Designing a Minibinder Against a JetD C-Terminal Domain

The target is the Wadjet protein JetD C-terminal domain-containing protein from Gammaproteobacteria, and the binder is a 67-residue minibinder.

Target sequence: MGQRERTAVKRRIGSGTQPYRCAVHYWGDIDTHDVAILDQLRAHLPDAESFLMDRETLMAHPSQWVTEPQPVRRDLPRLTREEQALYDDLRDNRIRPCLRLEQERIGFGWIERALDRLLLGRCA

Starting binder sequence: QEYVIIIFRKKKGGEFLENEEGGSFILVAFVYDKKKKEFKTKEIEFKNKDDYLSAIEEFVKLFLKLL

Computed backbone of the complex, before any changes:
Amino acid sequence: MGQRERTAVKRRIGSGTQPYRCAVHYWGDIDTHDVAILDQLRAHLPDAESFLMDRETLMAHPSQWVTEPQPVRRDLPRLTREEQALYDDLRDNRIRPCLRLEQERIGFGWIERALDRLLLGRCA
Amino acid sequence: QEYVIIIFRKKKGGEFLENEEGGSFILVAFVYDKKKKEFKTKEIEFKNKDDYLSAIEEFVKLFLKLL
């Protein structure tokens, strides 16, 4: 069932979205497809950040690595330096061919610590 | 920053709900209100890939309506 909200939301937001003080994060798999979605998100929300889509998370879970079936290969212009380095390694098979770490395979303790830092304002 | 929003894709029973013809695409928003110390979630289903690829902008607009 389509929702009235879907229809109302199809309109484009104007330049810069600042009506609310929101910290927006995207959490997808560590693979080329979800990095491409992060890039697309940043076309609309330039300040959006990735969550648990970083090299440290990837390298902490090698026993959980799987294969991405149809990797994206295009250039992605809206990534941070660290995100770009990771995307290049994924796209160019520099770690393993078609490397993917699924978000649901990240260890619970790893997620819990990251959420504590994000939601409770704890940092360092 | 009054709100923290985490957007992620929902996978059902190990199945991927993305990039396949005829598949459903589900985005989930976890919204935390720092002032109220409360959270809620919202799911939005899209019926086709084109809607999914543009869904992120729509998803953010939906968040703003939830506030």
């Amino acid at each position: 069932m389509g929702q009235r909200e879907r229809t109302a939301v199809k309109r484009r937001i104007g330049s810069g979205t600042q009506p609310y003080r929101c910290a927006v994060h995207y959490w997808g798999d560590i693979d080329t497809h979800d990095v491409a979605i992060l890039d697309q998100l940043r076309a609309h929300l330039p300040d959006a950040e990735s969550f648990l889509m970083d090299r440290e998370t990837l390298m902490a879970h090698p026993s959980q690595w799987v294969t991405e079936p149809q990797p994206v290969r295009r250039d992605l212009p809206r990534l941070t330096r660290e995100e770009q380095a990771l995307y290049d390694d994924l796209r160019d098979n520099r770690i393993r061919p078609c490397l993917r770490l699924e978000q649901e395979r990240i260890g619970f303790g790893w997620i819990e610590r990251a959420l504590d830092r994000l939601l409770l304002g704890r940092c360092a | 920053q009054e709100y923290v929003i985490i957007i992620f894709r929902k996978k059902k029973g190990g199945e991927f709900l993305e990039n396949e013809e005829g598949g459903s695409f589900i985005l989930v928003a976890f919204v935390y209100d720092k002032k109220k110390k409360e959270f809620k979630t919202k799911e939005i289903e899209f019926k086709n890939k084109d809607d999914y690829l543009s869904a992120i902008e729509e998803f953010v607009k939906l968040f703003l309506k939830l506030l």

Both the structures and the binding outcomes below are computed estimates, and no experiment has tested them.

1. The first mutant carried two edits to the start, which was the first working design (the best binder so far). Phe16Asp changed a loop residue with no steady target contact. Ile56Lys changed a helix residue that sat against the target's Ile37 and Leu41. Together, Phe16Asp and Ile56Lys left the predicted hold of the binder on the target far looser than in the working design. The model could no longer place the binder with confidence, so there were no new contacts to read. A likely reason is that Lys56 put a charge against two greasy side chains, though the pair was never separated. Neither edit was kept.

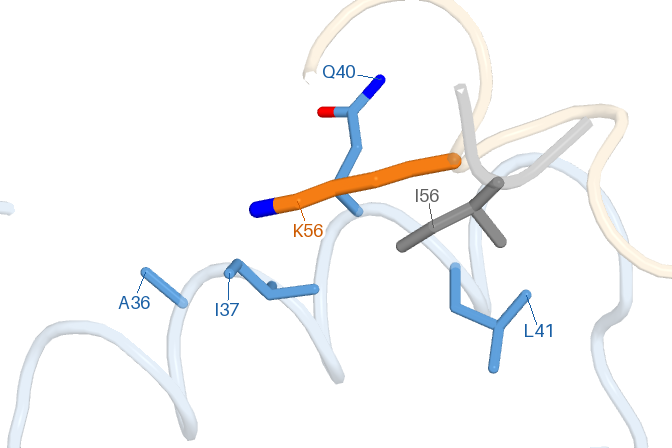
Ile56Lys near the target's Ile37, Gln40 and Leu41, with the old side chain in gray, the new one in orange, target residues in blue, and the mutant laid onto the earlier design's pose. Dashes in these pictures mark polar contacts in a single prediction; the text counts only contacts that most of the models share.

2. The next mutant combined Glu2Arg and Ile7Thr. Glu2, in the N-terminal loop, paired backbone to backbone with the target's Arg21 and also lay against it. Ile7, on the first strand, made backbone pairs with His25 and Trp27 and covered Tyr26. Think of Glu2Arg with Ile7Thr as a predicted downgrade to binding, and a large one. Again the model gave no trustworthy pose. Arg2 would bring a positive charge towards the target's Arg21, which may have contributed. Both edits were dropped.

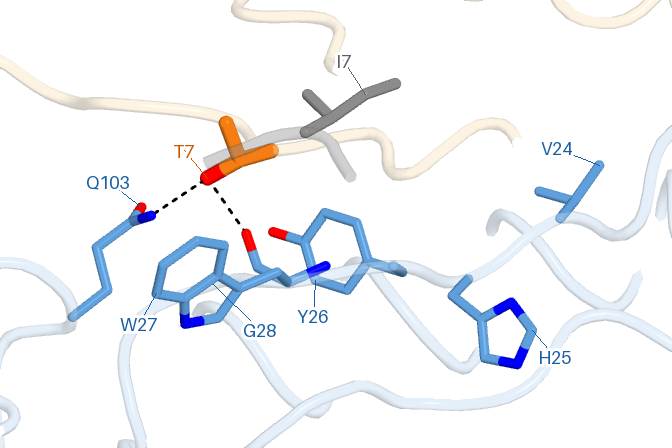
Ile7Thr beside the target's His25, Tyr26 and Trp27.

3. Glu57Arg and Val60Ala both fell on the binder's helix. Glu57 lay against the target's His44, and Val60 against its Leu45. The modeled complex suggested that this pair loosened binding to the target by a wide margin versus the working design. No reliable pose remained. Alanine is smaller than valine, so it probably covered Leu45 less well, but the share owed to Arg57 is unknown. The working design stayed as it was.

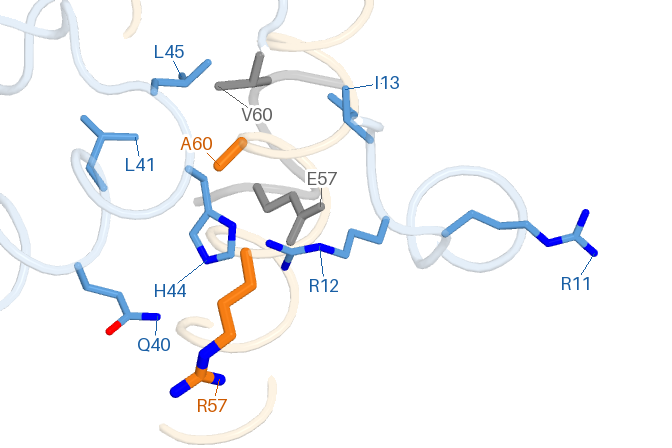
Glu57Arg and Val60Ala near the target's His44 and Leu45, with the mutant laid onto the earlier design's pose.

4. Val4Thr changed a strand residue resting on the target's Leu118 and Leu119. Lys36Gly changed a loop residue without steady target contact. My guess, from the predictions, is that Val4Thr and Lys36Gly together strengthened binding. Thr4 kept both leucines, and Gly36 came just within reach of Leu119. The binder also shifted, and Gln1 lost its hydrogen bonds to the backbone of Cys22 and Ala23. These contacts don't explain the gain. Both edits joined the working design.

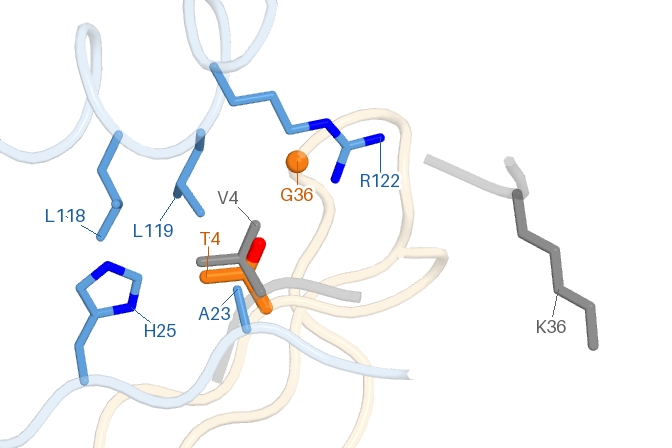
Val4Thr and Lys36Gly near the target's Leu118 and Leu119.

5. Three edits came next: Phe30Leu on the second strand, and Lys61Asp and Leu64Glu on the helix. In the shifted pose, none of the three old residues had a steady target contact. Together the edits likely made the binder, relative to the working design, a tighter binder by prediction. Leu30 still touched nothing on the target. Asp61 formed a salt bridge with the target's Arg4, and Glu64 hydrogen-bonded to the backbone of Cys22. Nearby, Val60 reached Val24 and Phe63 reached Cys22, while Ile7 lost Tyr26. The attraction between Asp61 and Arg4 may have helped. All three edits were carried forward.

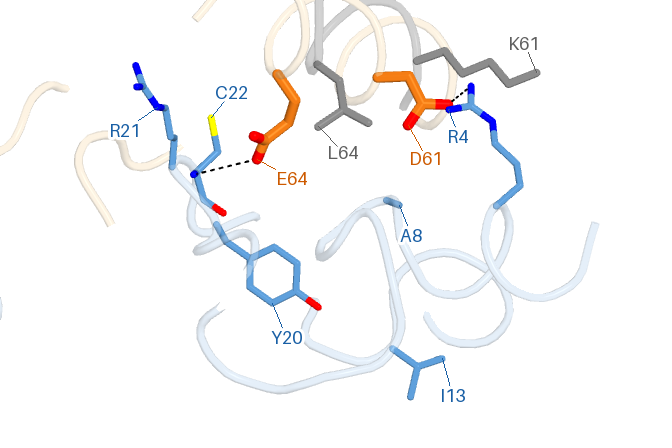
Leu64Glu and Lys61Asp near the target's Arg4, Arg21 and Cys22.

6. This mutant paired Ile7Met with Lys11Tyr. Ile7 kept its backbone pairs with the target's His25 and Trp27, and Lys11, in a loop, made salt bridges with Asp29 and Glu102. With Ile7Met and Lys11Tyr in place, predicted binding fell. Met7 held the same backbone pairs, but Tyr11 had no steady partner. Tyrosine carries no positive charge to offer those acids, which probably counted against it. Neither edit was kept.

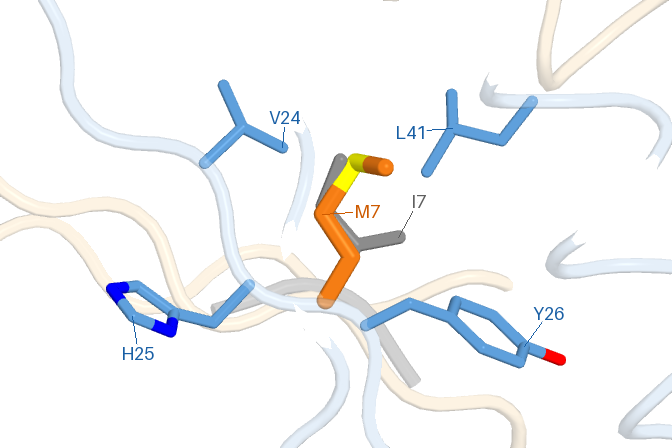
Ile7Met near the target's His25, Tyr26 and Leu41.

7. Gln1Arg and Leu67Tyr altered the two ends of the binder. Gln1 lay against the target's Ala23. Leu67 touched Arg21 and hydrogen-bonded to it through its own backbone. Gln1Arg with Leu67Tyr left the predicted hold of the binder on the target tighter than in the working design. Arg1 stayed on Ala23, while Tyr67 only grazed Arg21. The gains lay elsewhere: Ile7 regained Tyr26, and Arg9 paired with the backbone of Trp27 and reached Asp34. Why end edits should produce this isn't clear from the contacts. Both were kept.

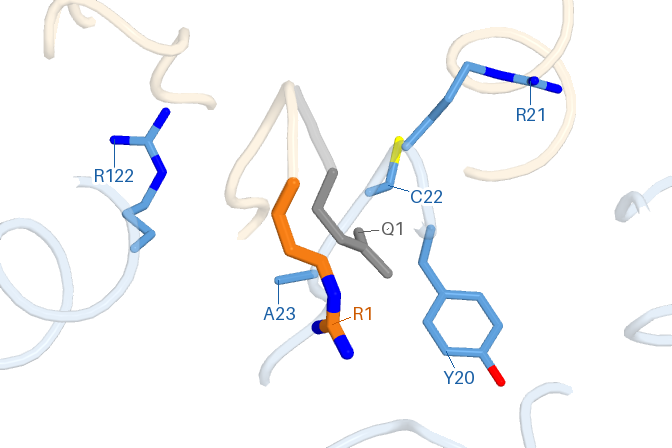
Gln1Arg near the target's Arg21, Cys22 and Ala23.

8. Val60Ala returned, now with Glu57Ser. By this point Glu57 hydrogen-bonded to the target's His44, and Val60 covered both Val24 and Leu45. Think of Glu57Ser with Val60Ala as another large predicted downgrade to binding. This time a pose could be read: Ser57 and Ala60 made only glancing contact with the target. Farther off, Phe16 lost Asp34 and Glu18 lost His33. Both new side chains are smaller, so the helix probably filled its side of the interface poorly. The edits were discarded.

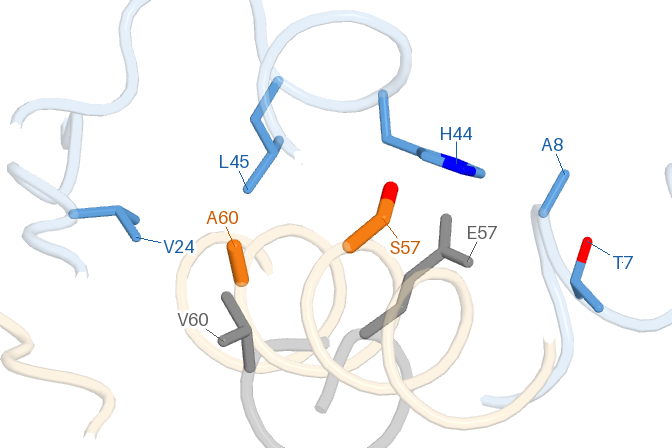
Glu57Ser and Val60Ala near the target's Val24, His44 and Leu45.

9. Leu53Glu and Glu57Tyr were neighbors on the helix. Leu53 touched the target's Gln40, Leu41 and His44, and Glu57 still held His44. The modeled complex suggested that the pair did not noticeably change binding to the target versus the working design. Glu53 lost Leu41, while Tyr57 kept His44 and added Leu45. The pose moved too: Arg1 and Lys11 gained salt bridges with Asp47 and Glu104, but Arg9 lost its contact with Asp34. Gains and losses may have offset each other. The working design was left unchanged.

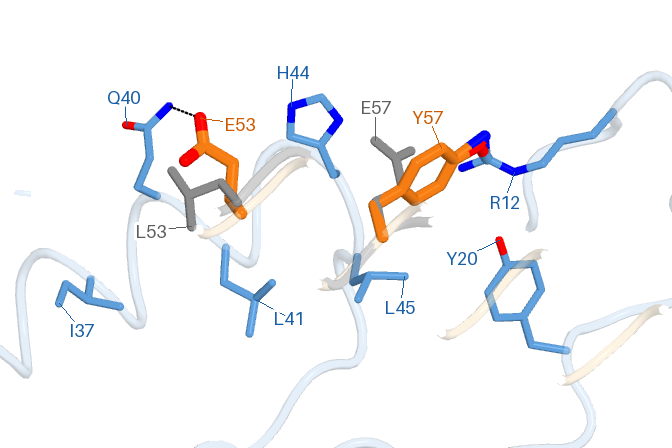
Glu57Tyr and Leu53Glu near the target's Gln40, Leu41, His44 and Leu45.

10. Ile7Met came back with Glu18Tyr and Lys49Met. Ile7 now covered the target's Tyr26 as well as making its backbone pairs. Glu18, in a loop, touched His33 and formed a salt bridge with Arg74. Lys49, on the helix, hydrogen-bonded to Gln40 but sat near the like charge of Arg74. My guess, from the predictions, is that the three edits together weakened binding. Met7 lost Tyr26, Tyr18 kept His33 but not Arg74, and Met49 kept only Ile37. Losing the attraction between Glu18 and Arg74 is one plausible cause. None of the edits was adopted.

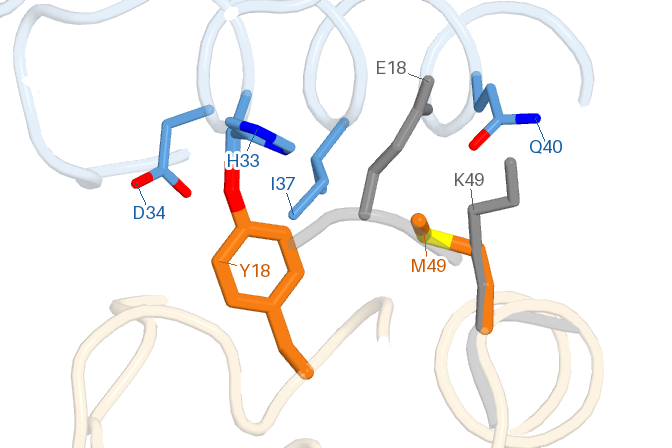
Glu18Tyr and Lys49Met near the target's His33, Ile37 and Gln40, with the old binder laid onto the new pose.

11. Arg1Pro changed the first residue, which rested on the target's Ala23. Glu57Leu changed the helix residue bound to His44. Together they likely made the binder, relative to the working design, a tighter binder by prediction. Pro1 stayed on Ala23. Leu57 gave up the hydrogen bond but touched both His44 and Leu45, a greasy match that may have helped. The pose shifted as well, with Lys11 gaining a salt bridge to Glu104 and Arg9 a hydrogen bond to Tyr26. Both edits entered the working design.

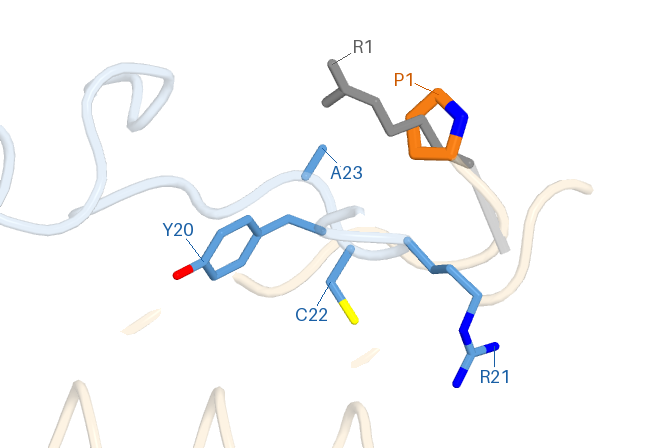
Arg1Pro near the target's Arg21, Cys22 and Ala23.

12. Lys35Leu changed a loop residue that just brushed the target's Leu120. Glu64Leu restored the starting leucine at a helix position where Glu64 now hydrogen-bonded to the backbone of Arg21 and Cys22. With Lys35Leu and Glu64Leu in place, predicted binding fell. Leu35 touched nothing, and Leu64 moved onto Pro19. Arg9 also lost its salt bridges with Asp29 and Asp34. Leucine's side chain cannot hydrogen-bond, which probably explains part of the loss. Glu64 and Lys35 stayed.

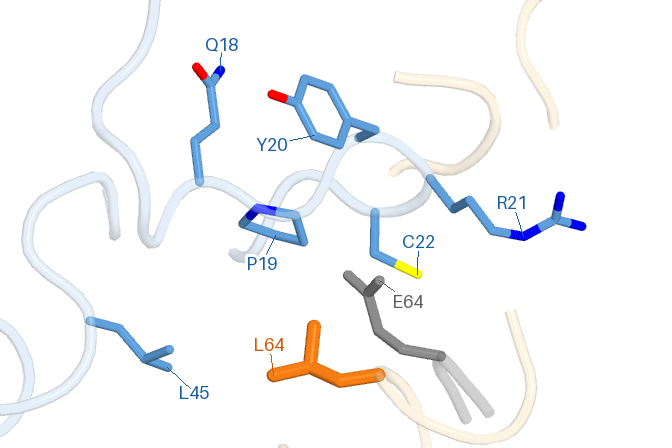
Glu64Leu near the target's Pro19, Arg21 and Cys22.

13. Ile5Leu and Phe8Tyr were both on the first strand. Ile5 touched the target's Cys22 and made backbone pairs with Ala23 and His25, while Phe8 lay on Trp27. Ile5Leu with Phe8Tyr left the predicted hold of the binder on the target looser than in the working design. Yet Leu5 kept its contacts and added Val24, and Tyr8 kept Trp27 and added Gln103. The visible losses were Tyr3 from Cys22 and Lys11 from Glu104. A lost salt bridge may have mattered, but the edited positions themselves don't explain the result. Neither edit was kept.

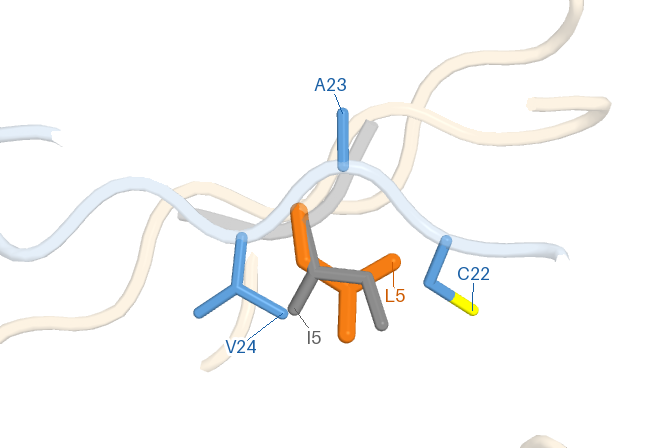
Ile5Leu near the target's Cys22, Ala23 and Val24.

14. This mutant had Glu2Pro, Phe39Val and Leu53Ile. Glu2 paired backbone to backbone with the target's Arg21, Phe39 had no steady target contact, and Leu53 touched Gln40 and Leu41. Think of the three together as a roughly neutral change for predicted binding. Pro2 lost the backbone pair and only skimmed Arg21, Val39 touched nothing, and Ile53 added His44. Arg9 gave up its salt bridge with Asp29. Isoleucine and leucine are similar in size and greasiness, so little change at position 53 would be unsurprising. The working design stood.

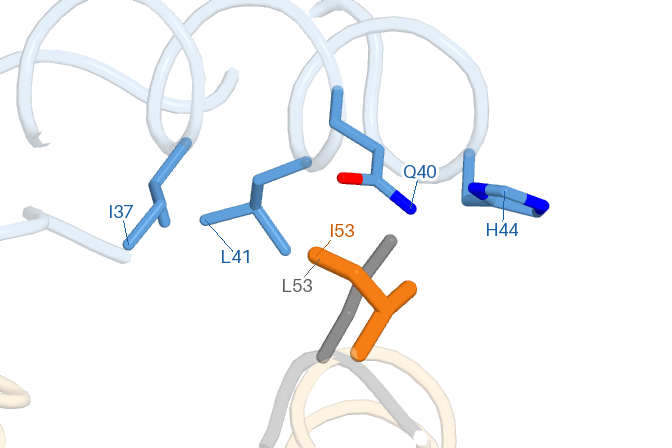
Leu53Ile near the target's Ile37, Gln40, Leu41 and His44.

15. Ile5Leu appeared again, with Thr41Arg and Tyr67Leu. Ile5 had the same contacts as before, Thr41 had none that were steady, and Tyr67 hydrogen-bonded through its backbone to the target's Arg21. The modeled complex suggested that the trio loosened binding to the target versus the working design. Leu5 swapped Cys22 for Val24, Arg41 touched nothing, and Leu67 kept the backbone bond. Phe63 also lost Cys22. Reduced cover of Cys22 is a possible cause, but no single edit can be blamed. All three were rejected.

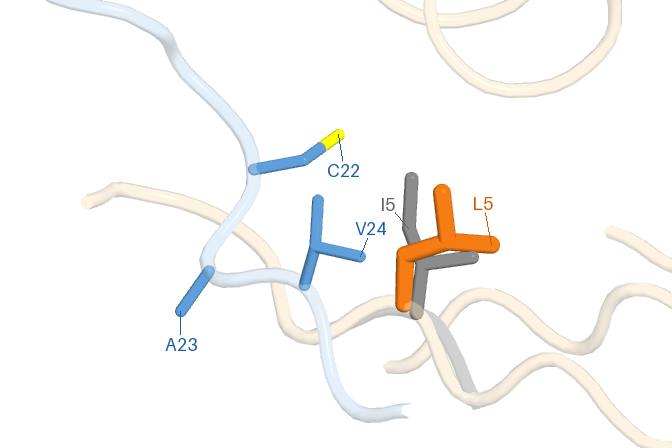
Ile5Leu near the target's Cys22, Ala23 and Val24.

16. Gly14Met changed a loop residue that grazed the target's Asp29, Arg100 and Glu102. Val60Met changed the helix residue covering Val24 and Leu45. My guess, from the predictions, is that Gly14Met and Val60Met together weakened binding. Met14 had no steady contact, and Met60 gained Cys22 but lost Leu45. Lys11 also lost its salt bridge with Glu104. Methionine is longer than valine and may have fitted this spot less well. Neither edit was kept.

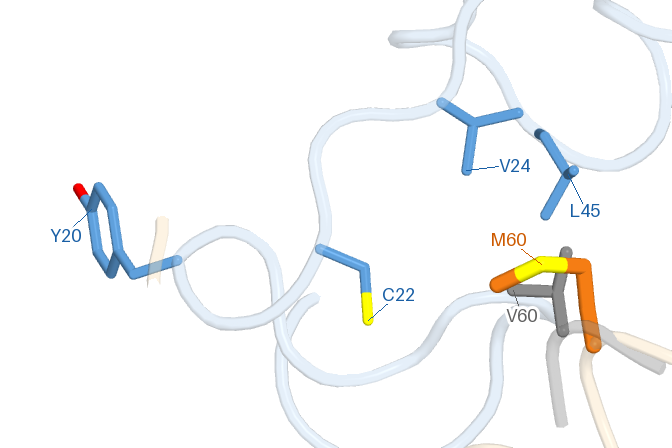
Val60Met near the target's Cys22, Val24 and Leu45.

The best design overall was therefore the mutant from paragraph 11, predicted to bind far better than the start. It carries Gln1Pro, Val4Thr, Phe30Leu, Lys36Gly, Glu57Leu, Lys61Asp, Leu64Glu and Leu67Tyr.

Final binder sequence: PEYTIIIFRKKKGGEFLENEEGGSFILVALVYDKKGKEFKTKEIEFKNKDDYLSAILEFVDLFEKLY

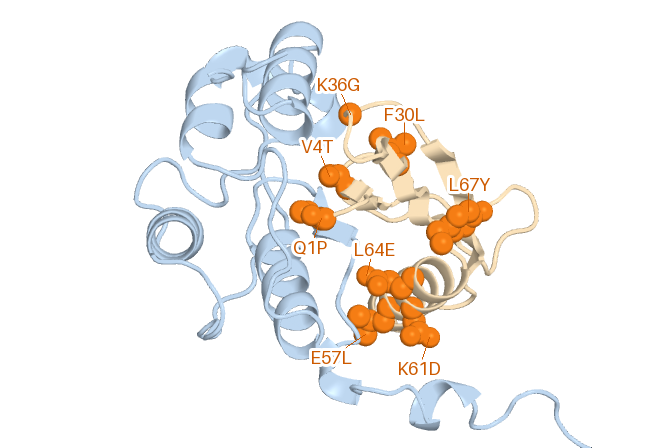
The whole final complex, with the target in pale blue, the binder in pale orange, and side chains that differ from the start as orange spheres.

What does this target want from a binder? The predictions favor a first strand, residues 3 to 9, that pairs with the backbone of the target's Arg21 to Trp27 and keeps greasy side chains at Ile5, Ile6, Ile7 and Phe8. Leucine at 5 and methionine at 7 each appeared in two weaker mutants, always with other edits. Threonine is well tolerated at 4.

On the helix, they favor greasy residues at 56, 57 and 60, facing the target's Tyr26, Val24, His44 and Leu45. Position 57 did best with leucine, while valine at 60 outlasted both alanine and methionine. Position 64 favors glutamate, which can hydrogen-bond to the backbone of Arg21 and Cys22.

Arg9 and Lys11 suit the target's acidic Asp29, Asp34 and Glu104, so positive charge belongs there. The predictions advise against a charge at 56, arginine at 2, and small side chains at 57 and 60. Because the edits always came in groups, each of these lessons is a lead to test singly.